Q: What are the two sequences?

A: The target is a phosphopantetheine-binding protein from Nocardia terpenica, possibly just one domain of it: MTAEPSPRQEPSAPSRSELLAMVADQLGRAPSELDPEANLLTEGLESLQMLRLVTRWRRSGLNVSFSVLAREQSVVAWERHLRAVAEESAS

The starting binder is a nanobody: QVQLVESGGGLVQAGGSLRLSCAASGSISSFEPVGWYRQAPGKQRELVAAITDSGILVYADSVKGRFTISRDNAKNTVYLQMNSLKPGDTAVYYCNLQRLSRGVSEEYWGQGTQVTVSS

Predicted structure:
Amino acid sequence: MTAEPSPRQEPSAPSRSELLAMVADQLGRAPSELDPEANLLTEGLESLQMLRLVTRWRRSGLNVSFSVLAREQSVVAWERHLRAVAEESAS
Amino acid sequence: QVQLVESGGGLVQAGGSLRLSCAASGSISSFEPVGWYRQAPGKQRELVAAITDSGILVYADSVKGRFTISRDNAKNTVYLQMNSLKPGDTAVYYCNLQRLSRGVSEEYWGQGTQVTVSS
Repeated sequence: MTAEPSPRQEPSAPSRSELLAMVADQLGRAPSELDPEANLLTEGLESLQMLRLVTRWRRSGLNVSFSVLAREQSVVAWERHLRAVAEESAS
Repeated sequence: QVQLVESGGGLVQAGGSLRLSCAASGSISSFEPVGWYRQAPGKQRELVAAITDSGILVYADSVKGRFTISRDNAKNTVYLQMNSLKPGDTAVYYCNLQRLSRGVSEEYWGQGTQVTVSS
């Protein structure tokens, strides 16, 4: 009996806590060090790291664009966009 | 649907240059990002360079300042100019084009071209 697939294998948006973990990992920080409302550009998130996340999410079925995320760079904003994208894919 | 053929790889001395080309069988103007990945023996495939849908150029830290990505939509071709090559740049280089359409993400890969940098 295999374990359930990870969230990346299903077309579902990451939770707030999962998203914090993914972003913090890109920054080399613990998730607890990252304010969900903080501007990620100011926190040091680079375009390469952002593109890695976009590519990862697209491969999991979350069809978000780099420019949409670049317009509002916070975990809260990204959670909202990813959830909206996941709902569009489901319909 | 879209075929990608890389060319321009080969054997080169450290410090030398190569220019990779990725010719697409159709229009590339709707693709974003367009980019290059590489895979060295025993390693995971990694992003080298990309052009995003905002036109921002993205480079891996290990190649920044030495590599330049460009695209020529009229020729349906993506390029990677590689200068000051190092043995650590030895890898198979893959062209990757992505297209986000409503509700669907398309991704296309080339077959790869070998780049070998001798010391």

Q: Where do they meet?

A: The target site comprises helical residues S47, L48, L51, R52, T55, R58, R59 and F66, and loop residues E46, N63, V64 and S65. Numbering runs sequentially along each chain, with no antibody scheme. All structures and outcomes here are model predictions, so experiments might show different effects on binding.

Q: The first mutant combines the binder replacements E32R and I56V. What happens?

A: In CDR1, E32 makes a salt bridge and a backbone hydrogen bond with target R58, while I56 in CDR2 only grazes target F66. The pair is expected to hurt greatly, leaving no reliable binding orientation. Putting a positive charge beside R58 is a plausible cause, though I56V may contribute.

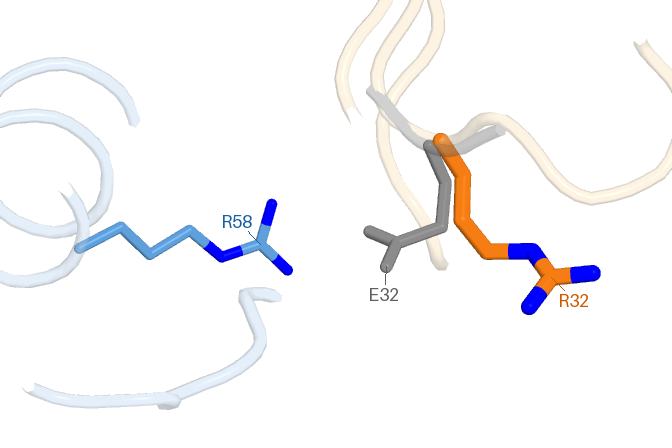
E32R is shown with target R58, with the old side chain gray, the new one orange and target residues blue. In every panel, a dashed line is a polar contact in that particular model; the discussion ignores those that don't recur across predictions.

Q: What about V58K with L100N?

A: Binder V58, in CDR2, rests against target S47, L48 and L51, and L100, in CDR3, against target R58, N63 and S65. This mutant is also expected to hurt badly, and the complex cannot be placed with confidence. Both replacements trade a nonpolar contact for a group that favors water, so either could be responsible.

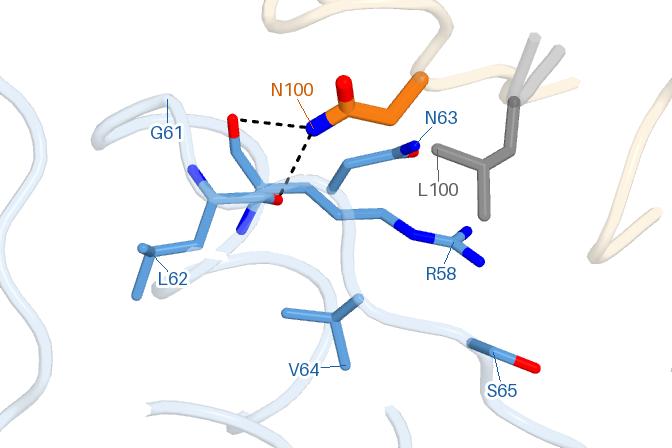
L100N is shown with target R58, G61, L62, N63, V64 and S65.

Q: And R99Y?

A: This CDR3 arginine has no lasting contact with the target. Replacing it is expected to hurt. Tyrosine finds no steady partner either, and binder P33 loses touch with target L51. The effect may be indirect, through loop shape.

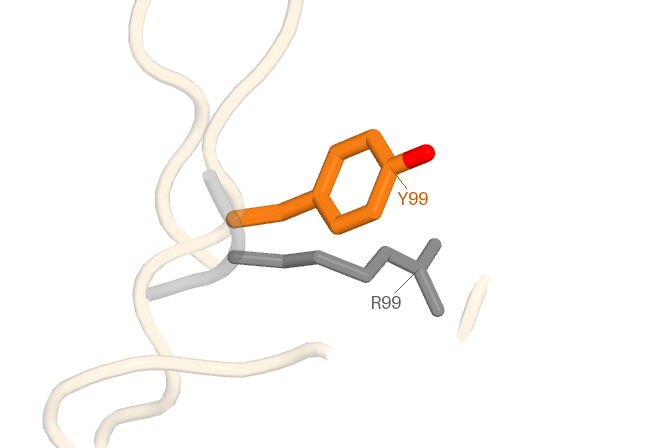
R99Y is shown, with no target residue near enough to draw.

Q: What does P33K do?

A: P33, in CDR1, lies against target L51. Lysine is expected to hurt severely, with no dependable pose emerging. Its positive charge would sit near target R58, which suggests repulsion.

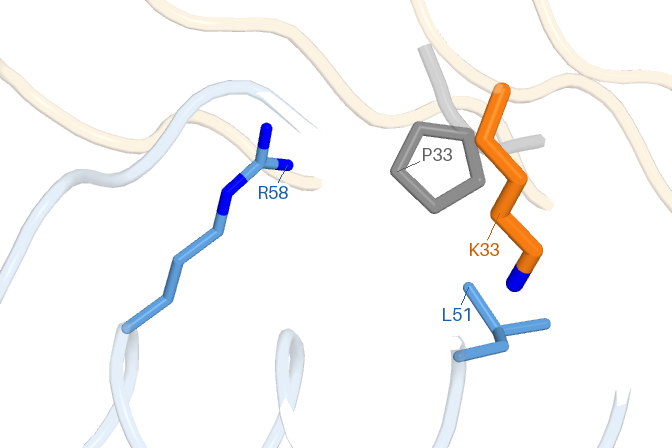
P33K is shown with target L51 and R58.

Q: How does L100H fare?

A: The leucine touches target R58, N63 and S65. Histidine is expected to make little difference, so the starting design remains the running best. Of those contacts, H100 keeps only R58. Binder D53 gains a salt bridge to R58, a hydrogen bond to S65 and contact with F66, while E32 loses its backbone bond to R58 and P33 leaves L51. The gains and losses seem to cancel.

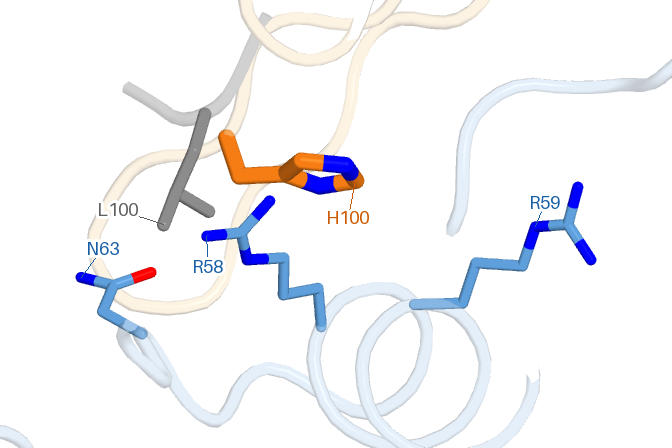
L100H is shown with target R58, R59 and N63, the old binder overlaid on the new pose.

Q: What about P33E together with I56L?

A: Binder P33 sits against target L51, and I56 just brushes F66. The pair is expected to help and becomes the running best. E33 forms a salt bridge with target R58, while E32 loses its bridge and backbone bond there, and L56 settles against F66. Binder Y37 and D53 add hydrogen bonds to target R59 and S65, respectively. Charge pairing and a closer nonpolar fit are both plausible reasons, and their shares cannot be separated.

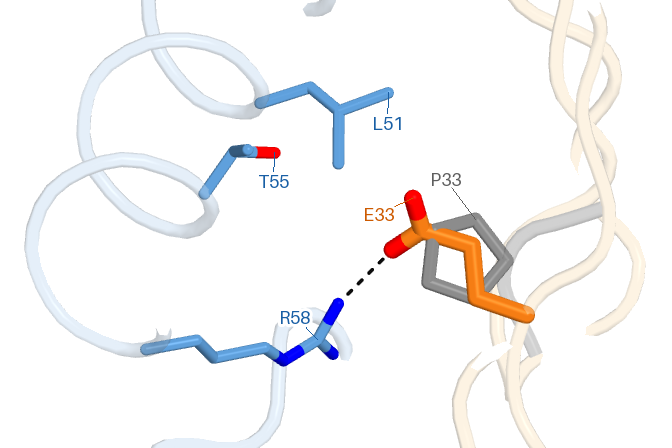
P33E is shown with target L51, T55 and R58.

Q: On that design, what do L100R and V104T do?

A: Binder L100 now touches target N63 and S65, and V104, also in CDR3, skims N63. The combination is expected to hurt. Yet R100 keeps those contacts and hydrogen-bonds to N63's side chain and backbone, T104 makes a backbone bond to N63, and binder D53 reaches F66. These contacts do not explain the decline, though another positive charge near target R58 might.

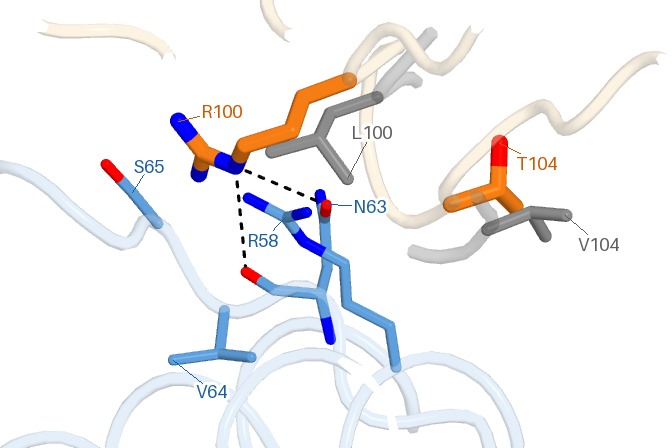
L100R and V104T are shown with target R58, N63, V64 and S65.

Q: And L100F alone?

A: It replaces the same leucine beside target N63 and S65. A large loss is expected, and the binder has no trustworthy placement. Since histidine is tolerated in the starting design, a ring as such may not be the problem, but the larger phenyl group may fit poorly.

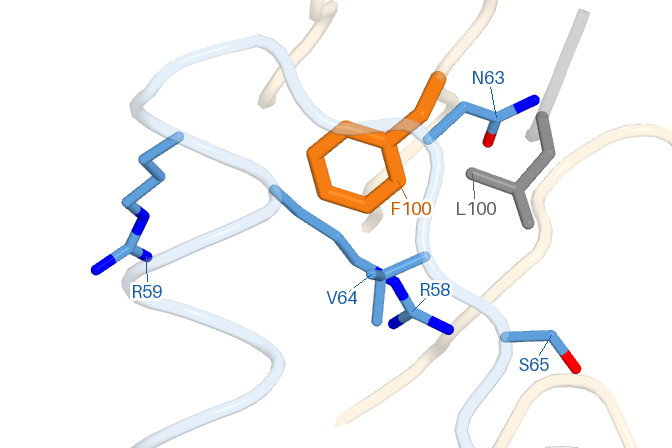
L100F is shown with target R58, R59, N63, V64 and S65.

Q: What happens with V58M?

A: The binder's valine meets target S47, L48 and L51. Methionine is expected to help, and this mutant becomes the running best. M58 touches the same residues, and its longer, flexible chain may fit them better. Elsewhere, binder E32 regains its salt bridge with target R58, framework K64 pairs with target E46, and CDR3's Q98 hydrogen-bonds to target T55. Binder Y37 loses its bond to R59, and D53 its bonds to S65 and the S67 backbone, so the benefit may involve a wider adjustment.

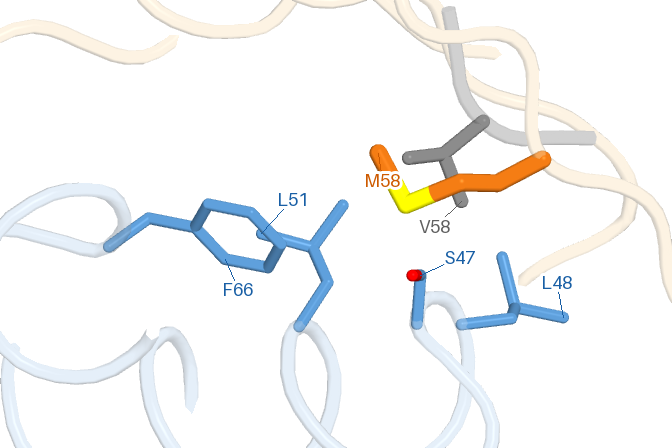
V58M is shown with target S47, L48, L51 and F66.

Q: What about the neighboring replacement, Y59Q?

A: Binder Y59, in CDR2, has only a glancing contact with target L48. Glutamine is expected to hurt greatly. It holds no steady contact, the binder shifts, and Q98 no longer rests against target T55. The tyrosine may support the binder's own structure, which would explain why so marginal a contact matters.

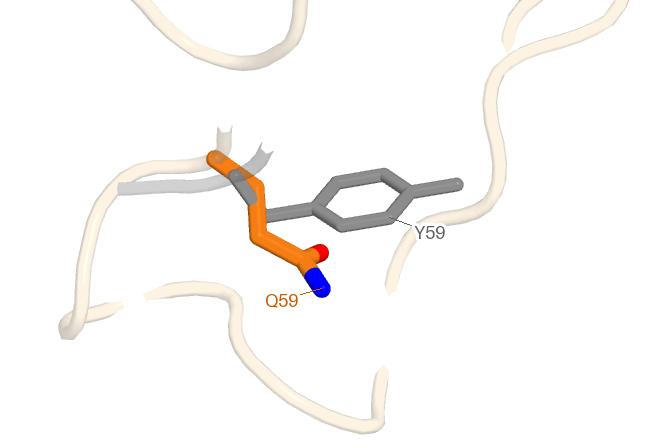
Y59Q is shown with the old binder overlaid on the new pose and no target residue near enough to draw.

Q: How does S105E turn out?

A: This CDR3 serine lies against target R58 and hydrogen-bonds to N63 through both backbone and side chain. Glutamate is expected to hurt badly, leaving the pose unresolved. An acid near arginine looks attractive, but there is probably too little room for it.

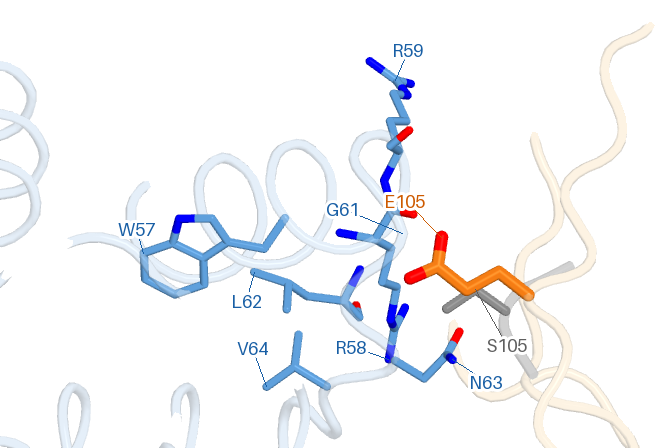
S105E is overlaid on the earlier design's pose, with target W57, R58, R59, G61, L62, N63 and V64.

Q: And L56F?

A: Binder L56 rests against target F66. The larger side chain is expected to hurt substantially. F56 touches S47 as well as F66, but binder G103 loses its backbone hydrogen bond to target N63. The extra bulk may disturb how CDR3 sits.

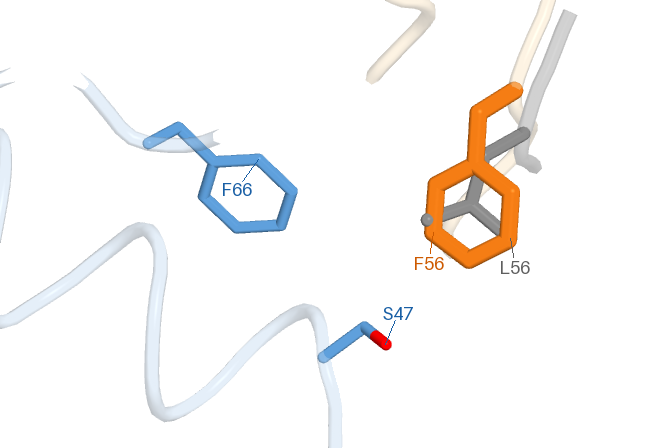
L56F is shown with target S47 and F66.

Q: What about M58V with S105H?

A: Binder M58 covers target S47, L48 and L51, while S105 touches R58 and bonds to N63. Together the replacements are expected to hurt. Valine keeps methionine's partners, but H105 lies against target R58 and R59 without the N63 bonds, and the binder moves. Its E32 and K64 salt bridges and the Q98 bond to T55 disappear, while Y37 bonds to R59, D53 bonds to the S67 backbone and T52 meets L51. Much of this reverses the changes seen with V58M, so histidine cannot take all the blame.

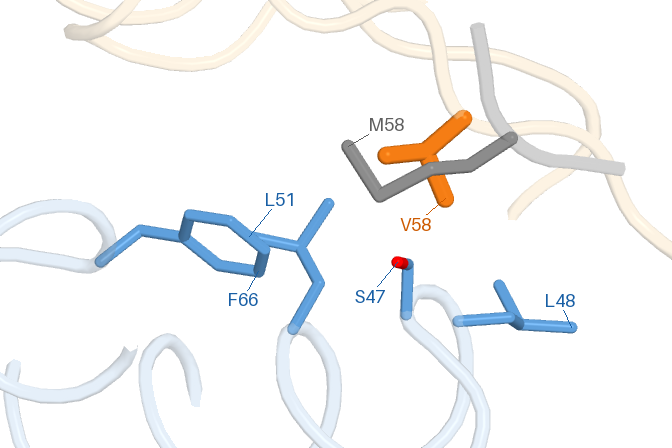
M58V is shown with target S47, L48, L51 and F66.

Q: What does E33D do?

A: In the running best, E33 touches target L51 and forms a salt bridge with R58. Aspartate is expected to hurt severely, and no convincing pose remains. The charge is the same, so the shorter chain probably cannot serve both partners.

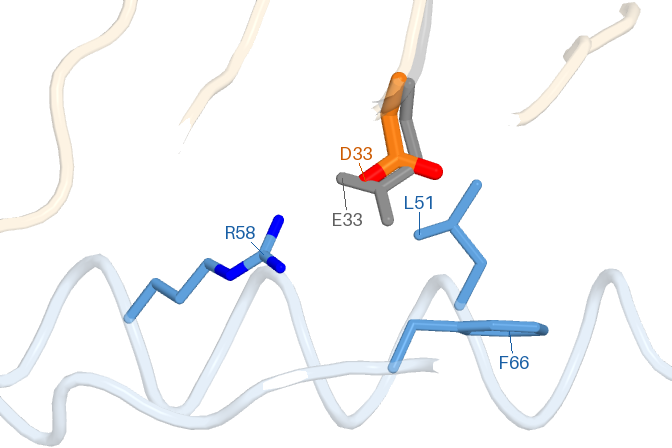
E33D is overlaid on the earlier design's pose, with target L51, R58 and F66.

Q: And E32Q?

A: Binder E32 also forms a salt bridge with target R58. Glutamine is expected to hurt greatly, again leaving the orientation uncertain. It has nearly the same shape but is neutral, which suggests that the charge itself matters.

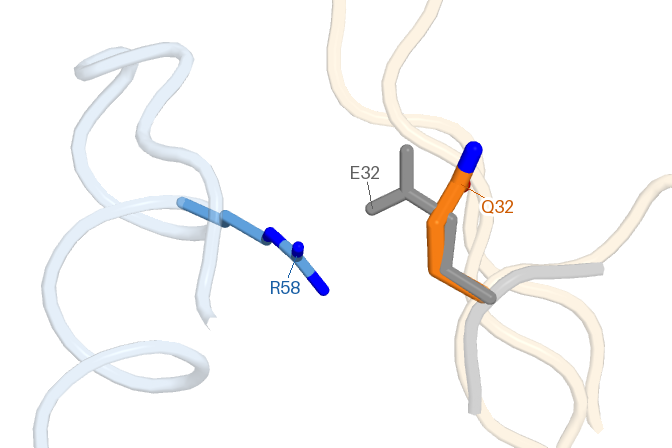
E32Q is overlaid on the earlier design's pose, with target R58.

Q: What happens with S105A?

A: The serine touches target R58 and makes backbone and side-chain bonds to N63. Alanine is expected to help, giving a new running best. It keeps the R58 contact and the backbone bond, losing only the hydroxyl's bond. That bond may not repay the cost of taking the hydroxyl out of water, and a small side chain seems to suit the space.

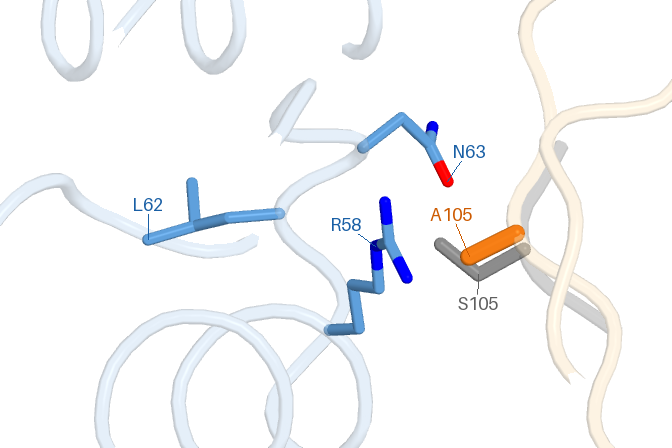
S105A is shown with target R58, L62 and N63.

Q: Which design is best overall?

A: The one carrying P33E, I56L, V58M and S105A, which is predicted to be far better than the start and has a confidently modelled interface: QVQLVESGGGLVQAGGSLRLSCAASGSISSFEEVGWYRQAPGKQRELVAAITDSGLLMYADSVKGRFTISRDNAKNTVYLQMNSLKPGDTAVYYCNLQRLSRGVAEEYWGQGTQVTVSS

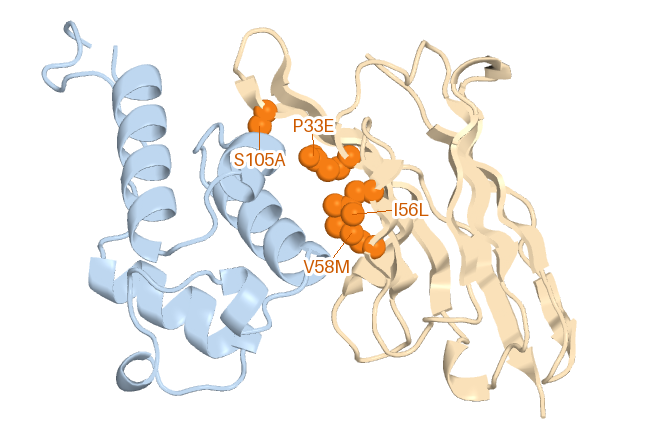
The final complex is shown with the target pale blue, the binder pale orange and the side chains that differ from the start as orange spheres.

Q: What does this target want from a binder?

A: The predictions favor glutamates at binder positions 32 and 33, both paired with target R58, with charge apparently crucial at 32 and reach at 33. They also favor nonpolar side chains of moderate size: binder L47 and M58 over target L48 and L51, and L56 joining T52 and M58 against F66. In CDR3, they favor a small residue at 105, whose backbone bonds to target N63, and leucine at 100 beside N63 and S65. Binder Q98 bonds to target T55 and R58, E107 pairs with R59, and K64 pairs with E46 despite the like charge of binder D61 nearby, though none of these positions is varied here.

The predictions argue against positive charges near target R58, phenylalanine at binder 56 or 100, and bulk at 105. They also favor keeping binder Y59 and R99, which seem to matter despite having little or no direct contact with the target.